A surface crowded with arginine and lysine, yet broken by exposed aromatic and aliphatic side chains, poses a double problem: a binder must cover the nonpolar patches without stranding the charges beside them. The site studied here, on archaeal ribonuclease P protein component 4, was of this kind.

Target sequence: MPKLARKQQKNLIQNIAVQRMQRLFELAKAEFPENPERSRRYVQLIRNISMRNRISIPRDIKSRICKHCYAFLVPGSNARYRLKNGYLVISCEQCGKEMRYPYKKLK

Starting nanobody, numbered sequentially along the chain: QVQLQESGGGLVQPGGSLRLSCAASGTSLKYKDLGWYRQAPGKERELVASIDRSDLKVYAESVEGRFTISRDNVKNTLYLQMNSLKPEDTAMYYCRDFDDRSWGQGTQVTVSS

In silico complex, binder last:
């Protein structure tokens, strides 16, 4: 059936794209202490994979990327992360803007 | 599946320190999103610190700067270092895998003169 074959191929493409984003995320973490410019480039590649394949960036990666300036965020270095009233609140020190995400892990 | 065992609680004076441990068996903590919760008598459990699979650490405002969460993937153990303890920190402390709905026995922390 054409619809089933397309659904199976879409699932495969999504899995590969997520795996690639995860690999790039590990590279961004590893490079940040000495080469923050490379970490920013890895973030750009993650965003390109997401846009090209029309697949959301996994939540654990997304919370490490400033949605305003696209810096790779490292708590205590260029970002402050805290729990407030059921939200994850992130202050990016690169651009000065704040992000708020519902923190569903509280229950 | 995952079995988590808390330890390291005790009686300590204000300003003191304790390190809580959460030993895991049955699976690796390396790929887990984990947290420390506490429950004081008559109050609801609250999340005080979390660490995700990417090593992102997040704290409640009431403990920020005093508590440190960490994970040792070799020992397969989650830790909570608690410094500058206050009487308000008195509670039963629990570690948890965020995908697990069950609670363990916890470890009691009492901060008193």
């Amino acid at each position: 059936m054409p619809k089933l074959a397309r659904k199976q191929q879409k699932n495969l493409i999504q899995n590969i794209a997520v795996q690639r984003m995860q690999r790039l995320f590990e590279l961004a973490k590893a490079e940040f202490p000495e080469n923050p410019e490379r970490s920013r480039r890895y973030v750009q590649l993650i965003r390109n994979i997401s846009m090209r394949n029309r697949i959301s960036i996994p939540r654990d990666i997304k919370s490490r990327i400033c949605k305003h300036c696209y810096a790779f965020l490292v708590p205590g270095s260029n970002a402050r992360y805290r729990l407030k009233n059921g939200y994850l609140v992130i202050s990016c020190e690169q651009c000065g803007k704040e992000m708020r995400y519902p923190y569903k892990k509280l229950k | 599946q995952v079995q988590l065992q808390e330890s390291g609680g005790g009686l300590v004076q204000p300003g003191g320190s304790l390190r809580l441990s959460c030993a895991a068996s049955g699976t690796s903590l390396k790929y887990k999103d984990l947290g420390w919760y506490r429950q004081a008598p008559g109050k609801e459990r609250e999340l005080v610190a979390s660490i995700d699979r990417s090593d992102l650490k997040v704290y409640a405002e009431s403990v920020e700067g005093r508590f440190t969460i960490s994970r040792d993937n070799v020992k397969n153990t989650l830790y909570l270092q608690m410094n500058s303890l206050k009487p308000e920190d008195t509670a039963m402390y629990y570690c948890r895998d965020f995908d697990d709905r069950s609670w363990g026995q916890g470890t009691q922390v009492t901060v008193s003169s």

Both the structures and the binding changes came from a prediction model and its interface score, and nothing was tested in the lab.

Initially, the nanobody's CDR2 reached from the target's helical residues F25 and D60 to the strand carrying Y81 and L83. Nanobody D33, E61 and E64 formed salt bridges with target K105, R82 and R80, respectively. Each step mutated the best design so far, termed the parent.

Step 1 changed F to S at position 98 in CDR3 and was expected to reduce affinity. The ring had packed against target K105, whereas the variant could not be placed with confidence. Serine may have been too small to cover the lysine's hydrocarbon stem.

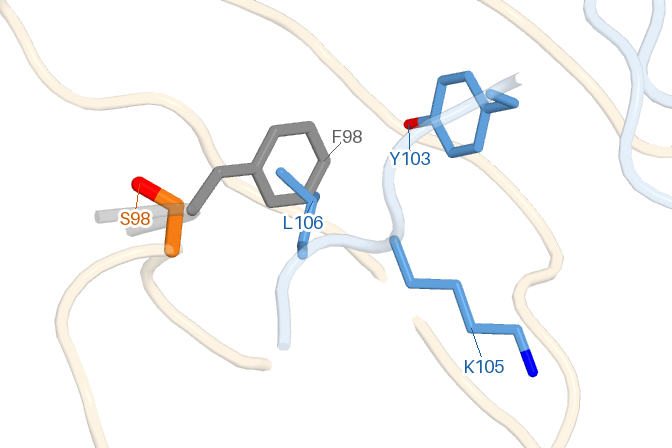
F to S at position 98 near target Y103, K105 and L106, with the old side chain gray, the new one orange and target residues blue. Only one of the repeated predictions is pictured each time, with dashes for its possible hydrogen bonds; the text counts only contacts that most of the models share.

Step 2 combined D to R at position 33 in CDR1 with V to M at position 58 in CDR2, and was predicted to bind worse. D33 had paired with target K105, and V58 had touched target Y81, R82, L83 and L88. No reliable pose remained. Charge repulsion or crowding by methionine could have been responsible.

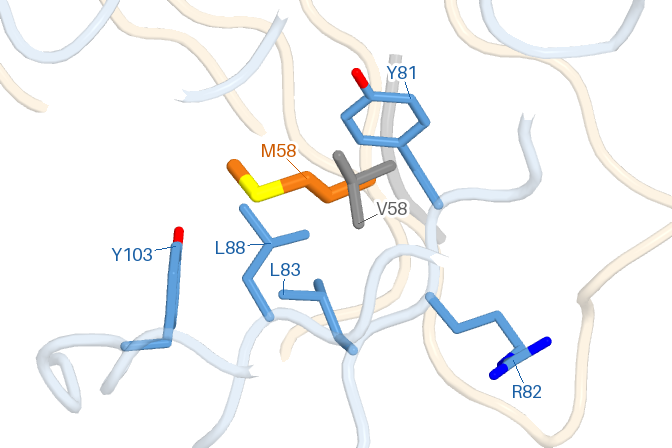
V to M at position 58 near target Y81, R82, L83 and L88.

In step 3, S to Y at position 54 in CDR2 was expected to enhance affinity, and the variant became the parent. Serine had touched only target F25. Tyrosine also packed against E26 and D60 and made a backbone hydrogen bond to K29, while nanobody R53 gained a salt bridge with target D60. The broader coverage probably helped.

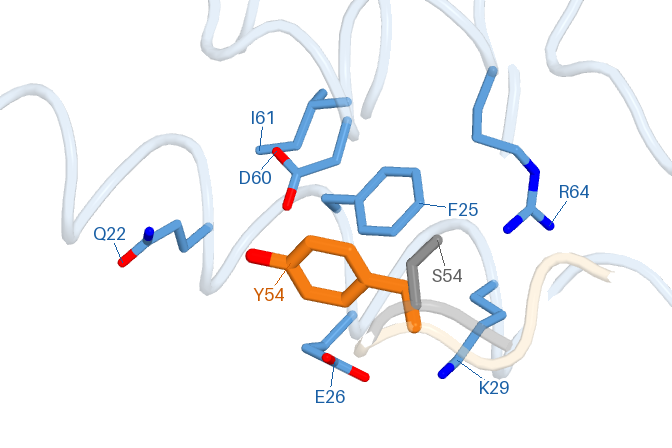
S to Y at position 54 near target F25, E26, K29 and D60.

Step 4, L to E at position 56 in CDR2, was far inferior by the score. Leucine had rested against target R64, P75 and Y81, and the glutamate variant had no dependable pose. Despite the nearby arginine, this largely nonpolar patch seemed a poor place for a carboxylate.

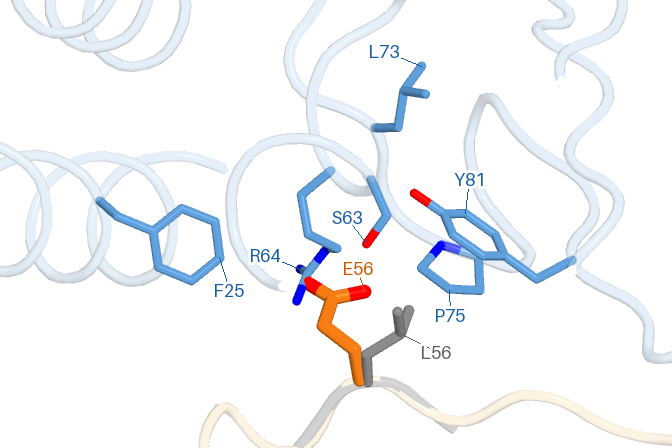
L to E at position 56, overlaid on the parent's pose near target R64, P75 and Y81.

Step 5 changed Y to I at position 54 and was predicted to bind much worse. Tyrosine had spanned target F25, E26 and D60, but the new complex was uncertain. Since even serine had been accommodated, a branched, wholly nonpolar side chain may have been ill suited to this partly acidic surface.

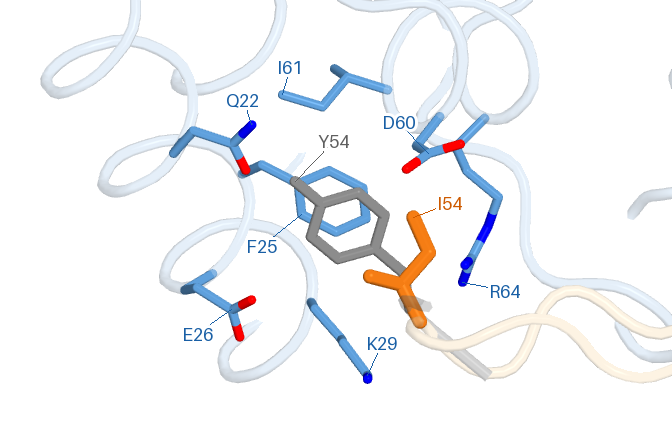
Y to I at position 54 near target F25, E26 and D60.

Step 6 introduced D to R at position 33, S to F at position 50 in CDR2 and L to I at position 56, which together were expected to reduce affinity sharply. No trustworthy pose emerged. Phenylalanine could not supply serine's hydrogen bond to target Y103, arginine reversed the charge facing K105, and isoleucine altered the shape against P75 and Y81. Their contributions were not separable.

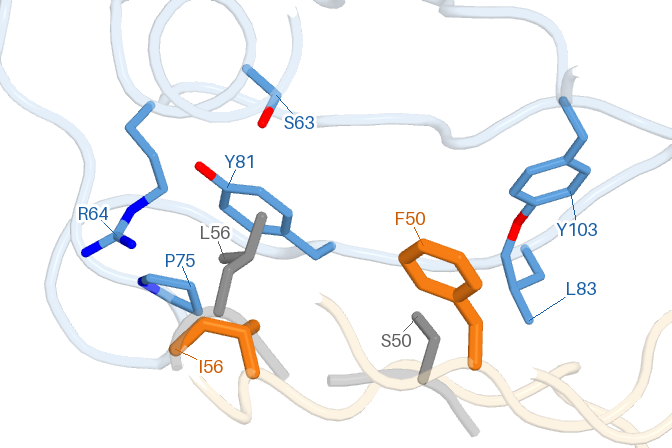
L to I at position 56 and S to F at position 50 near target P75, Y81, L83 and Y103.

Step 7 repeated F to S at position 98, leaving predicted affinity essentially unchanged, and was not retained. In this parent the ring had touched target L106, while serine made no stable contact. The ring's value apparently depended on the rest of the interface.

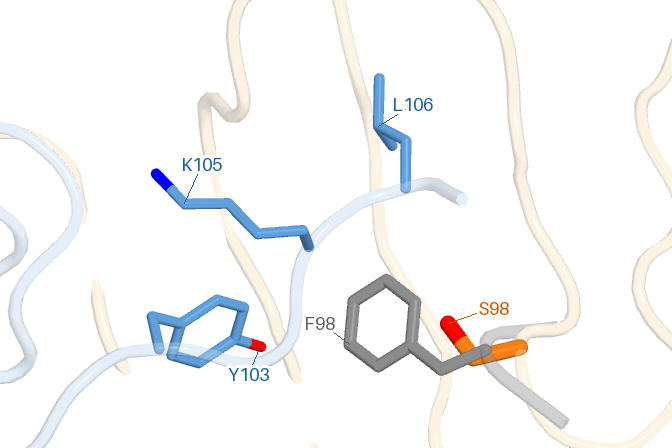
F to S at position 98 near target Y103, K105 and L106.

In step 8, V to A at position 58 was predicted to bind better and was carried forward. Alanine kept valine's contacts with target Y81 and L83 but gave up R82 and L88, and D99 in the nanobody's CDR3 gained a salt bridge with target K104. A smaller side chain may have let CDR2 settle more comfortably against the strand.

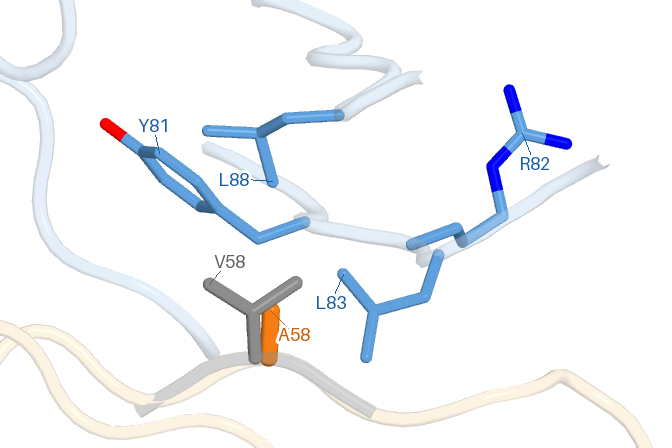
V to A at position 58 near target Y81, R82, L83 and L88.

Step 9 paired R to H at position 53 in CDR2 with L to R at position 56, and was greatly inferior by the score. The model found no convincing placement. Histidine probably could not maintain the salt bridge to target D60, and arginine brought positive charge to the patch beside target R64. Either could have mattered.

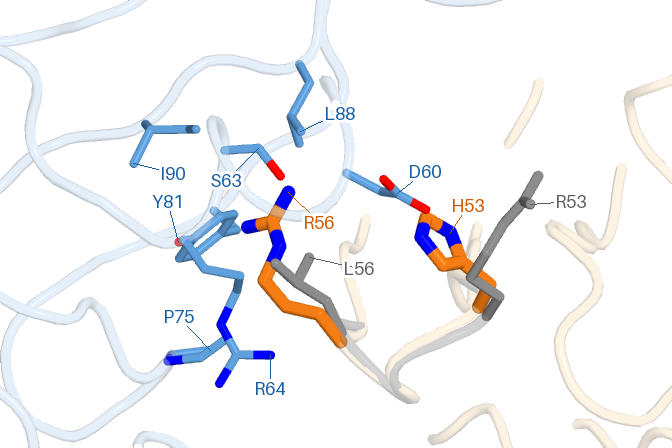
L to R at position 56 and R to H at position 53, overlaid on the parent's pose near target D60, R64, P75 and Y81.

Step 10, D to L at position 99, was comparable by the score, so the parent stayed. The salt bridge to target K104 vanished and leucine found no steady partner, suggesting that this ion pair had contributed little.

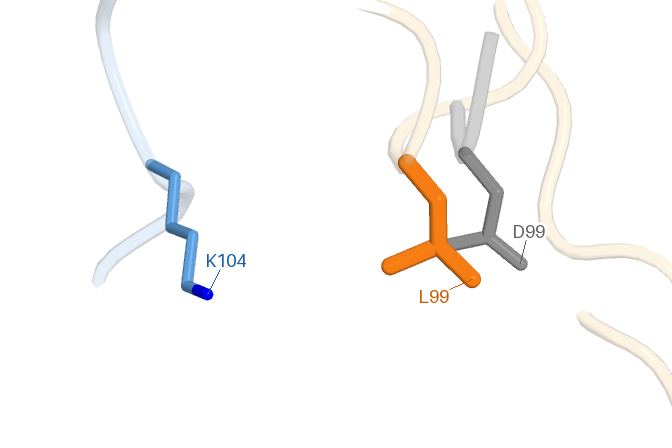
D to L at position 99 near target K104.

Step 11 changed R to Y at position 53, Y to W at position 59 in CDR2 and F to M at position 98, and was predicted to bind far worse. These nanobody positions had provided the salt bridge to target D60, a backbone hydrogen bond to L83 and packing on Y103, respectively. The variant's pose was unreliable, and no single mutation could be blamed.

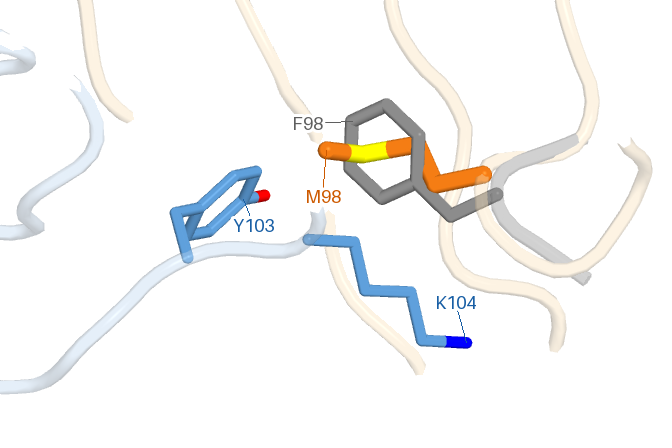
F to M at position 98, overlaid on the parent's pose near target Y103 and K104.

In step 12, Y to E at position 54, Y to I at position 59 and F to N at position 98 were expected to reduce affinity greatly. Three rings were removed, including those against target F25 and Y103, and the binding mode became uncertain. Repulsion between glutamate and target E26 and D60 was one possible cause.

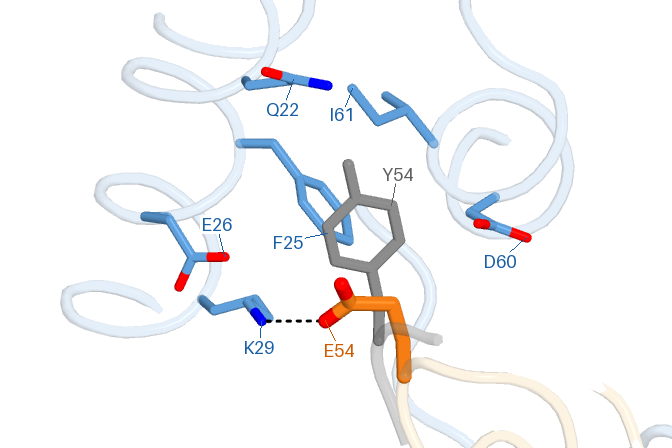
Y to E at position 54 near target F25, E26 and D60.

Step 13, Y to K at position 59, was inferior by the score. The backbone hydrogen bond to target L83 persisted, so the contacts did not explain the result. Added positive charge near a basic surface may have been unfavorable.

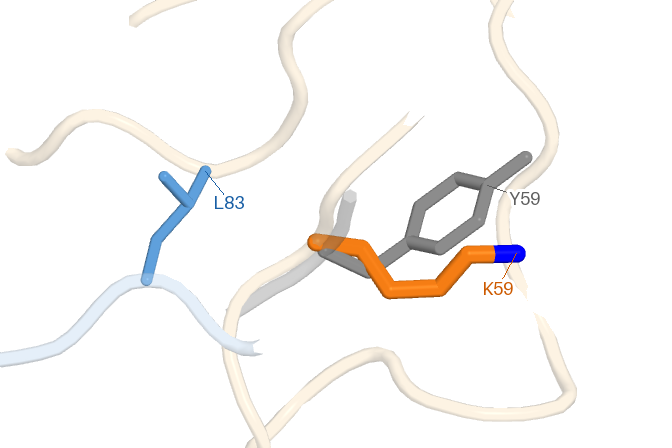
Y to K at position 59 near target L83.

Step 14 combined D to L at position 33 with D to N at position 99, was expected to enhance affinity, and gave the next parent. D33 had by then lost steady contact, whereas leucine packed against target Y103. The salt bridges from nanobody positions 99 and 53 to target K104 and D60 were both lost. New nonpolar packing plausibly outweighed them, although neither mutation was tested alone.

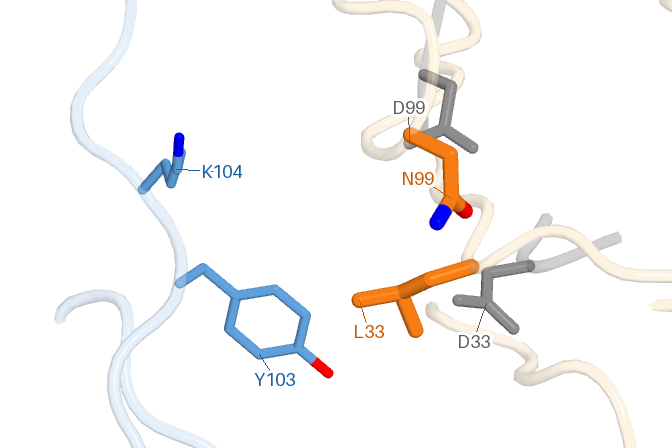
D to L at position 33 and D to N at position 99 near target Y103 and K104.

Step 15 introduced L to I at position 33, S to Y at position 50 and Y to R at position 59, and was predicted to bind worse. Nanobody positions 33, 50 and 98 all lost contact with target Y103, the first two now touching L106. The backbone bond to target L83 survived and the salt bridge to D60 returned, but these apparently did not compensate for uncovering Y103.

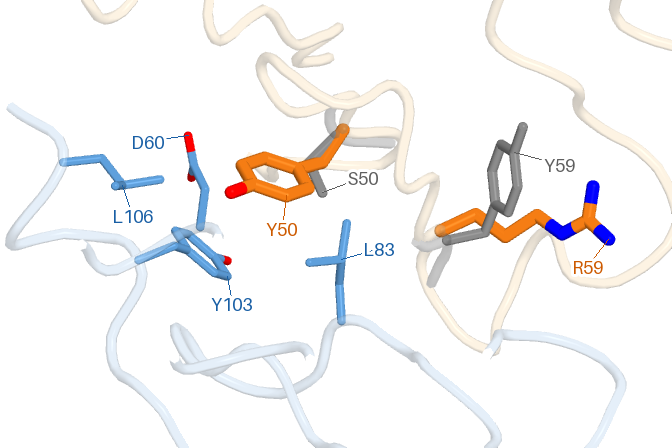
S to Y at position 50 and Y to R at position 59 near target L83, Y103 and L106.

Step 16 changed Y to N at position 54, D to N at position 55 in CDR2 and R to D at position 101 in CDR3; the variant was superior by the score and was kept. N54 gave up packing on target E26 but retained F25 and hydrogen-bonded to D60. Position 55 had no steady contact before or after, and position 101, previously without a partner, now grazed target K107. The hydrogen bond or the charge changes may have helped.

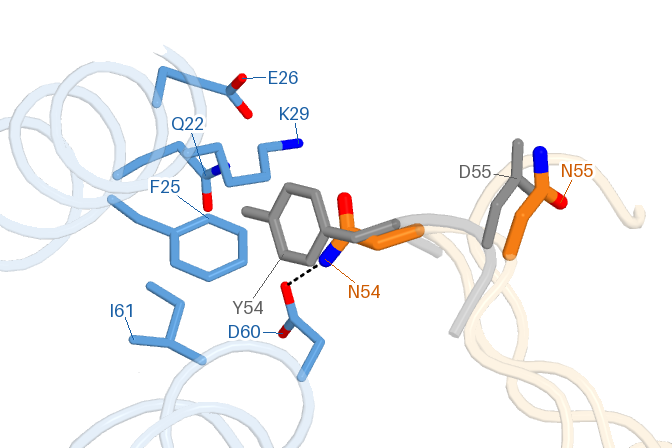
Y to N at position 54 and D to N at position 55 near target F25, E26 and D60.

This variant was the best overall. It carried L33, N54, N55, A58, N99 and D101, had a confidently modelled interface, and was predicted to bind far better than the starting nanobody.

Final sequence: QVQLQESGGGLVQPGGSLRLSCAASGTSLKYKLLGWYRQAPGKERELVASIDRNNLKAYAESVEGRFTISRDNVKNTLYLQMNSLKPEDTAMYYCRDFNDDSWGQGTQVTVSS

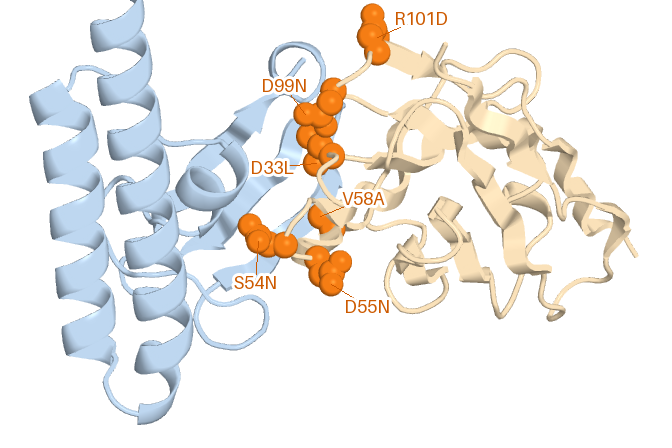
The final complex, with the target pale blue, the nanobody pale orange and side chains that differ from the start as orange spheres.

Overall, the predictions favored enclosing target Y103 with nonpolar side chains, here nanobody L33, framework L47 and F98, together with a small hydrogen-bonding serine at position 50. Along the target's strand, they favored leucine at position 56 against P75 and Y81, a small residue at 58, and tyrosine over lysine at 59, whose backbone bonded to L83. At the helices, the preferred designs kept R53 beside target D60 and an uncharged, hydrogen-bonding side chain at 54 against F25. Nanobody E64 still paired with target R80, whereas the salt bridges to K104 and D60 appeared dispensable.

The predictions argued against glutamate at position 56, isoleucine at 54 and lysine at 59. Arginine at 33 or 56, glutamate at 54 and bulky rings at 50 were also disfavored, though only in combination with other mutations.